Q: The target is a putative lumazine-binding protein from Palleronia: MGAEDAARATLEQFIDATARRDLSLMRSLFHADAAFSGRLGQREVVGSIYPFFDHLAQNEVYSTYAARIVALSAAPGCAGARLEQRELFGATWDTFLHLRDGPEGWQITAMLSCPRA

The starting nanobody, numbered sequentially along its chain, is: QVQLVESGGGSVQAGGSLRLSCVASGDTYSLMLMGWFRQAPGKEREGVAALRRRIGGTYYADSVKGRFTVSLDNAKNTVYLQMNSLKPEDTALYYCAATVWSFFGPLNPSYYDYWGQGTQVTVSA

Folding the sequences together gives this model.
Amino acid sequence: MGAEDAARATLEQFIDATARRDLSLMRSLFHADAAFSGRLGQREVVGSIYPFFDHLAQNEVYSTYAARIVALSAAPGCAGARLEQRELFGATWDTFLHLRDGPEGWQITAMLSCPRA
Amino acid sequence: QVQLVESGGGSVQAGGSLRLSCVASGDTYSLMLMGWFRQAPGKEREGVAALRRRIGGTYYADSVKGRFTVSLDNAKNTVYLQMNSLKPEDTALYYCAATVWSFFGPLNPSYYDYWGQGTQVTVSA
């Protein structure tokens, strides 16, 4: 499986985990030291990924949620992506993700969430 | 751009079987959902079966559960609909569809970006 295929599979699992609020799957998709920046509720956050996991655990994701991969750029062992996520936590988001292939498979190492509305 | 071409339609007696094929071409890499829809004369287009391309999951209309099976051959970029135990009520123009979106309710035709021309299935009593 090439880098682009593996990255797409990881991103599609991220979307599914978001839609289902599957916290176990979601955590497994991220490197333990992954970073997060962006809006969570009324707060701007720059730090670790764990506030994002807490936010997903505490907030509903409705059946109107939809997402697509706007762009994906892959190289051997790494990738960057931009997703559009609609109907999530009351907004539409541009979500940027960095991914790498490591000892435990492909994982997300950074997430940046930018609300559109 | 993605092009979808259906084949395998035809006429069959009730109780029979048909297998529809849909070949996808173009920029198929971005597709997340693929599925089959149908429209009988005088009725609205309805979802029949759909699948998630990479992460699994199949979805079926209640009227076809247990009789129809959707499957995908990624190497050939081809989605199939195996239709068994056909009934006159299954008579319709069958469309293949695909989308770059992932969403709940994969049988909702409003969310699909790409559509084939359709292949006719006619089931006689």

A: All structures and outcomes here are a model's predictions, plausible but unconfirmed by measurement.

Q: What do Tyr29→Glu in the binder's CDR1 and Ile55→Tyr in CDR2 do together?

A: Tyr29 rests against target Glu4, Asp5 and Arg8 and hydrogen-bonds to Asp5, while Ile55 lies against target Glu12 and Asp16. Predicted affinity falls. The model cannot place this variant reliably, and either substitution could be responsible.

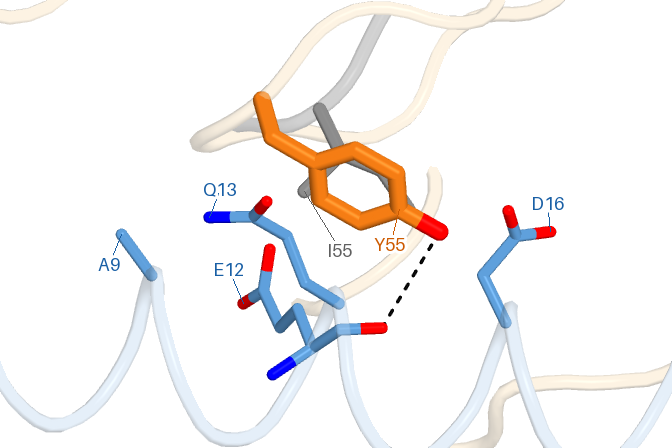
Ile55→Tyr near target Glu12 and Asp16, with the old side chain gray, the new one orange and target residues blue. The close-ups each come from a single predicted structure, whose polar contacts are dashed; the description keeps to bonds found in a majority of the models.

Q: And Ile55→Leu alone?

A: This alters the side chain touching target Glu12 and Asp16, and is predicted to be strongly deleterious. No dependable binding mode emerges. Leucine is as large as isoleucine but branches farther from the backbone, so shape probably matters against this helix.

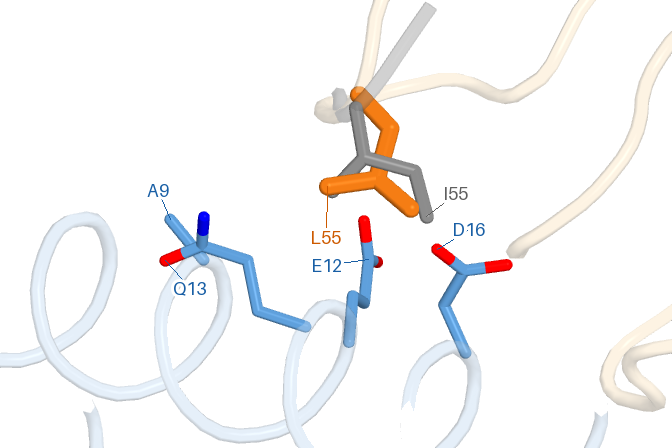
Ile55→Leu beside target Ala9, Glu12, Gln13 and Asp16.

Q: What about Tyr29→Asp?

A: It removes the ring lying against target Glu4, Asp5 and Arg8, and the hydrogen bonds to Asp5. Predicted affinity rises sharply, making this the baseline. Asp29 sits near the like charges of Glu4 and Asp5, which hardly explains a gain. However, binder Arg54 acquires a salt bridge to Asp5 and touches target Ala9, so the shorter residue may let it settle against the helix.

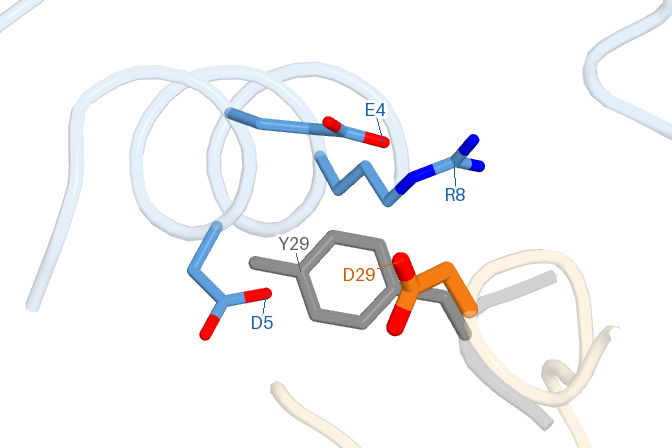
Tyr29→Asp with target Glu4, Asp5 and Arg8.

Q: On that baseline, how does Ile55→Leu fare with Phe104→Leu in CDR3?

A: Ile55 now touches target Glu12, Gln13 and Asp16, and Phe104 touches target Ala19, Tyr62 and Ser63. The predicted effect is negative. Leu55 loses Gln13, Leu104 keeps only Ala19, and binder Arg54 gives up its bridge to Asp5. Leu55 is suspect given its earlier result, though the pair cannot be separated.

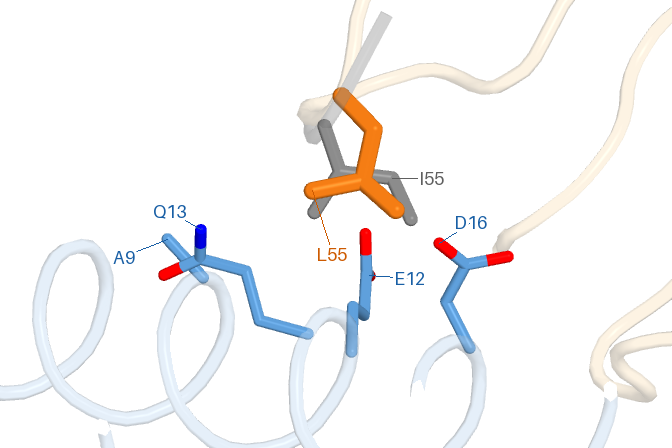
Ile55→Leu alongside target Glu12, Gln13 and Asp16.

Q: Suppose the binder takes Asp29→Phe and Arg54→Lys?

A: Asp29 is near target Glu4 and Asp5. Arg54, in CDR2, forms salt bridges with target Asp5 and Glu12 and lies along Arg8 and Ala9. Predicted affinity falls steeply, and the complex has no trustworthy arrangement. Lysine may be unable to span both acids as arginine's broad tip does, or a ring at 29 may get in the way.

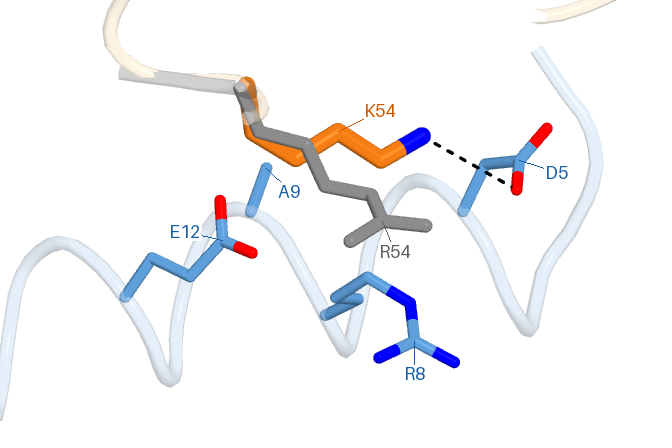
Arg54→Lys among target Asp5, Arg8, Ala9 and Glu12.

Q: What happens with Ser30→Gly in CDR1 and Ser102→Ile in CDR3?

A: Ser30 only grazes target Arg8, while Ser102 makes a backbone-to-backbone hydrogen bond with Ala67 on a target strand. The pair is predicted to be highly deleterious, leaving the binder's placement uncertain. Isoleucine could crowd the backbone pairing, and glycine could loosen CDR1.

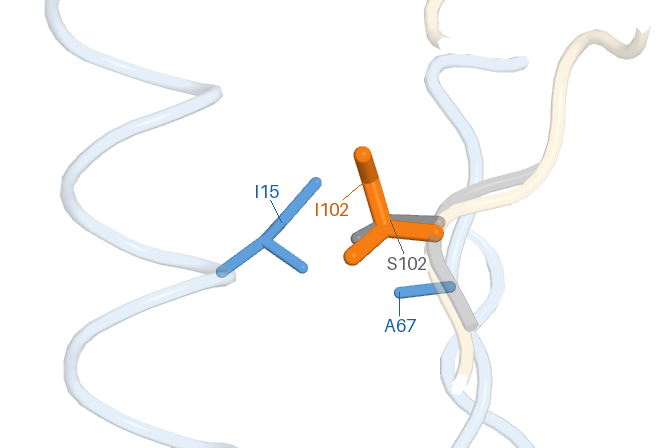
Ser102→Ile near target Ile15 and Ala67.

Q: How about Met34→Leu in CDR1 with Phe104→His?

A: Met34 has no persistent contact with the target, and Phe104 meets target Ala19, Tyr62 and Ser63. Predicted affinity rises, and both substitutions enter the baseline. Leu34 also makes no lasting contact, and His104 retains only Ser63, so the contacts do not explain the gain. A more polar ring may suit that loop, or leucine may steady the nanobody internally.

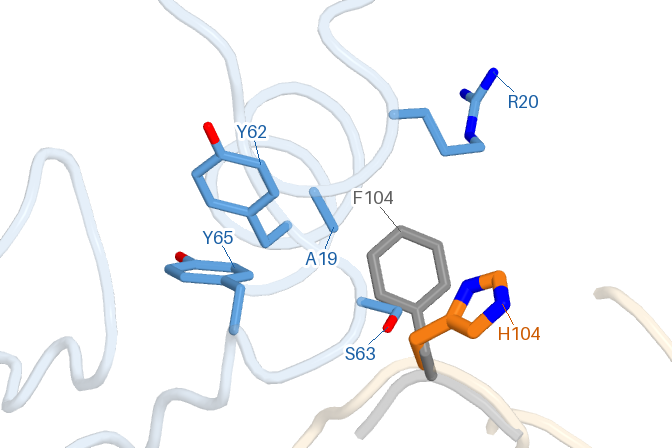
Phe104→His with target Ala19, Arg20, Tyr62, Ser63 and Tyr65.

Q: And Leu31→Phe in CDR1 with Ser102→Ala?

A: Leu31 brushes target Glu12, and Ser102 pairs with the backbone of target Ala67. The combination is predicted to be neutral, so the baseline stands. Phe31 remains peripheral, Ala102 keeps the backbone bond, and binder Arg52 gains a salt bridge to target Asp16 without net benefit. The serine hydroxyl seems dispensable, as fits a bond between main chains.

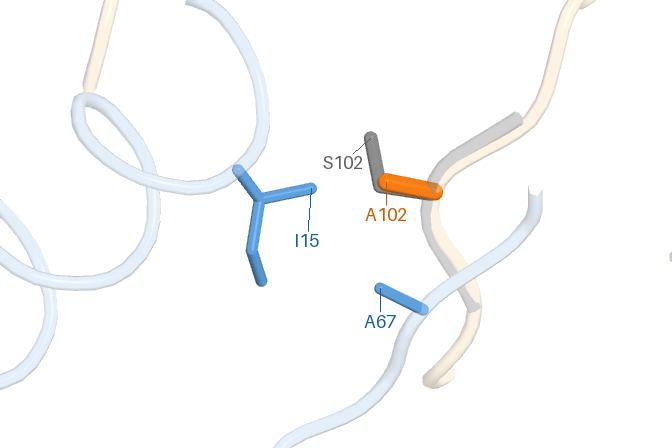
Ser102→Ala beside target Ile15 and Ala67.

Q: What comes of Ile55→Val with Ser102→Thr?

A: Ile55 covers target Glu12, Gln13 and Asp16, and Ser102 holds target Ala67. The predicted effect is strongly negative. Val55 no longer reaches Asp16, and binder Met32 loses target Arg68. Thr102 keeps the backbone bond, and binder Asp29 and Arg54 add backbone hydrogen bonds with target Arg8 and Glu12, respectively. Valine may be too short, or threonine's branch may shift CDR3.

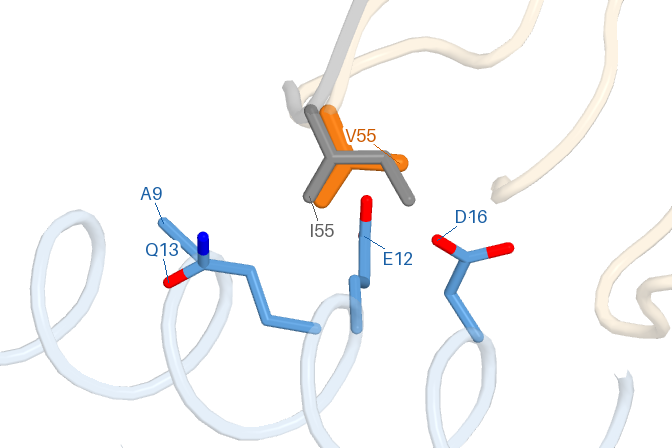
Ile55→Val near target Glu12, Gln13 and Asp16.

Q: What do the predictions say of Ser30→Asp with Arg52→Tyr in CDR2?

A: Ser30 just skims target Arg8, and Arg52 has no consistent partner on the target. Predicted affinity falls. Asp30 forms a salt bridge with Arg8, but Tyr52 finds no steady contact and binder Phe103 loses target Ala66. An exposed ion pair competes with water and may be worth too little to offset that loss.

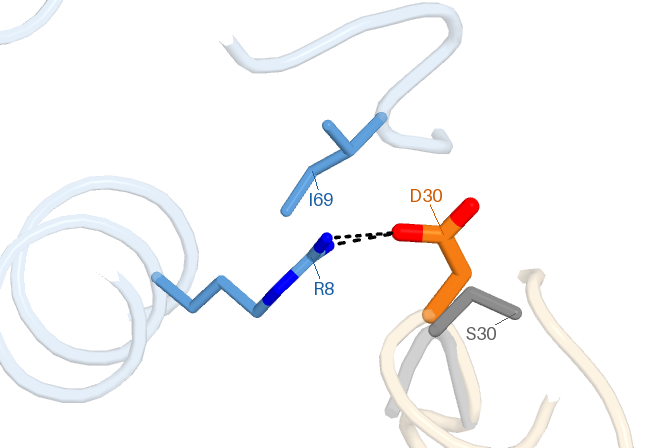
Ser30→Asp with target Arg8 and Ile69.

Q: And Arg54→Tyr with Val100→Tyr in CDR3?

A: Arg54 bridges target Asp5 and Glu12, while Val100 leans on target Arg68. This variant is predicted to be deleterious. Tyr54 still lies along Arg8, Ala9 and Glu12, with a backbone hydrogen bond to Glu12, but both salt bridges vanish. Tyr100 only grazes target Ala67 and Arg68, and binder Met32 loses target Ile15 and Arg68. Further hydrogen bonds from binder residues 29, 30 and 55 apparently cannot replace the lost charge pairing and packing.

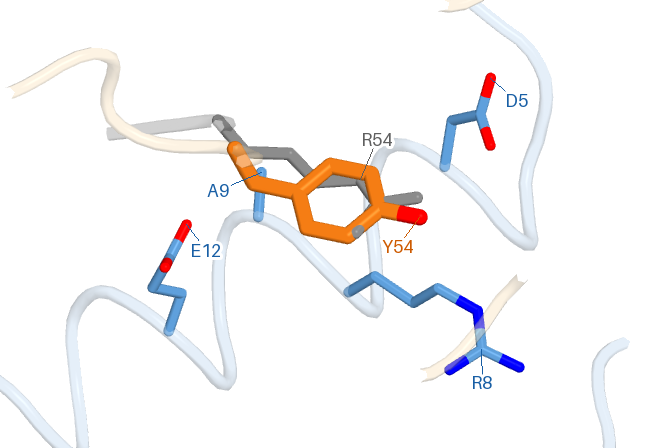
Arg54→Tyr among target Asp5, Arg8, Ala9 and Glu12.

Q: What does Ser30→Tyr do by itself?

A: Ser30 has only its faint contact with target Arg8. The predicted effect of replacing it is negative. Tyr30 nestles against target Arg8 and Ile69 and hydrogen-bonds to the backbone of Leu72, so the contacts do not account for the decline. Accommodating the ring may strain CDR1.

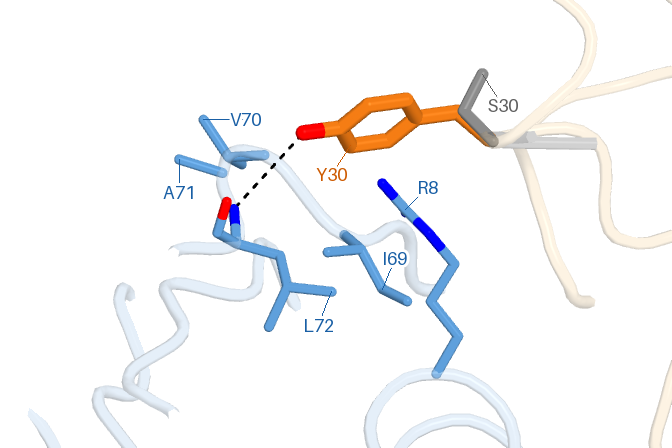
Ser30→Tyr beside target Arg8, Ile69 and Leu72.

Q: How does Met32→Lys in CDR1 fare with Ser102→Ile?

A: Met32 sits between a target helix and strand, touching Glu12, Ile15, Arg68 and Ile69, and Ser102 bonds to target Ala67. Predicted affinity falls heavily, with no credible docking. A charge beside two isoleucines and an arginine is plausibly costly, but Ile102 also appears in an earlier large drop, so lysine cannot be singled out.

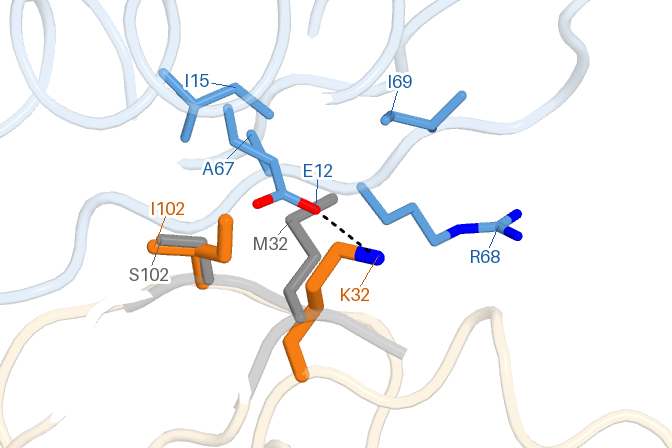
Met32→Lys and Ser102→Ile with target Glu12, Ile15, Ala67, Arg68 and Ile69.

Q: What about His104→Leu with Tyr111→Arg, both in CDR3?

A: His104 touches target Ser63, and Tyr111 has no stable hold on the target. The pair is predicted to be beneficial and becomes the baseline. Leu104 lies against target Ala19 and Arg20, while Arg111 hydrogen-bonds to the backbone of target Ser63, Thr64 and Tyr65. Arginine's several donors suit a loop's exposed carbonyls, and leucine suits the helix's aliphatic surface, so both may contribute.

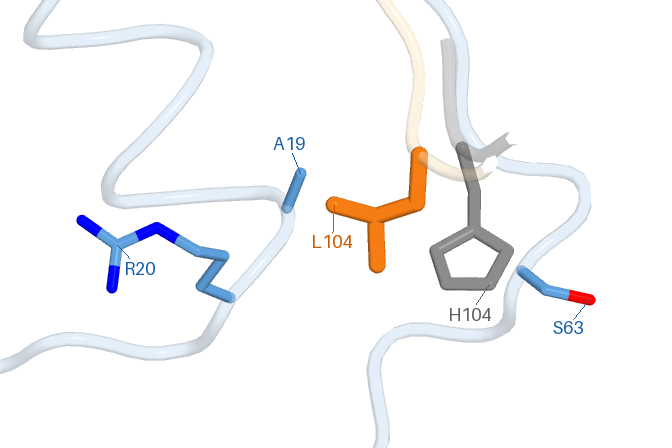
His104→Leu near target Ala19, Arg20 and Ser63.

Q: And Ser30→Pro with Arg111→His?

A: Ser30 brushes target Arg8, and Arg111 grips the backbone of target residues 63 to 65. Predicted affinity falls. Pro30 still only brushes Arg8, His111 has no lasting contact, and binder Leu104 loses target Arg20. Histidine is probably too short to reach the loop, though proline may also distort CDR1.

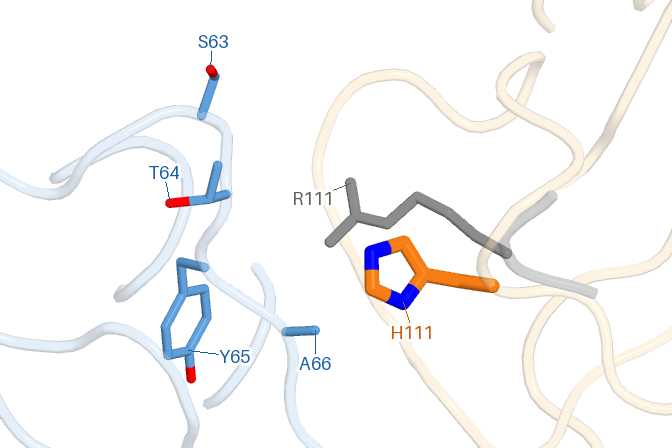
Arg111→His with target Ser63, Thr64, Tyr65 and Ala66.

Q: Which design is best overall?

A: It carries Tyr29→Asp, Met34→Leu, Phe104→Leu (by way of histidine) and Tyr111→Arg. Its predicted affinity is far above the starting design's, and its interface is modelled with confidence: QVQLVESGGGSVQAGGSLRLSCVASGDTDSLMLLGWFRQAPGKEREGVAALRRRIGGTYYADSVKGRFTVSLDNAKNTVYLQMNSLKPEDTALYYCAATVWSFLGPLNPSRYDYWGQGTQVTVSA

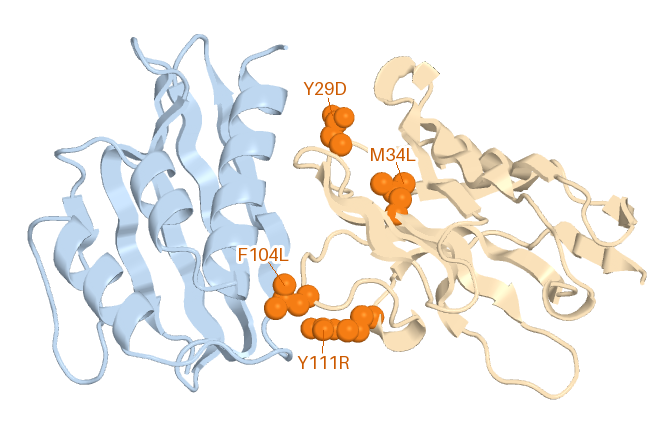
The final complex, with the target pale blue, the binder pale orange and side chains that differ from the start as orange spheres.

Q: What does this target want from a binder?

A: Along the target's helix, the predictions favor binder Arg54 bridging Asp5 and Glu12, isoleucine at 55 against Glu12, Gln13 and Asp16, and aspartate rather than tyrosine at 29. The flexible, nonpolar Met32 lies between helix and strand.

In CDR3, they favor a small residue at 102, serine or alanine, pairing with target Ala67, and Leu104 on target Ala19 and Arg20 together with Arg111 on the loop backbone. Binder Trp101 covers target residues 66 to 68, Glu84 and Arg86, and Phe103 touches target Ala66, though neither aromatic is varied here.

The predictions disfavor leucine at binder position 55 and tyrosine at 30. On the weaker evidence of paired substitutions, they also argue against other replacements at 30 and 55, branched residues at 102, lysine at 32, and giving up the arginine at 54 or 111.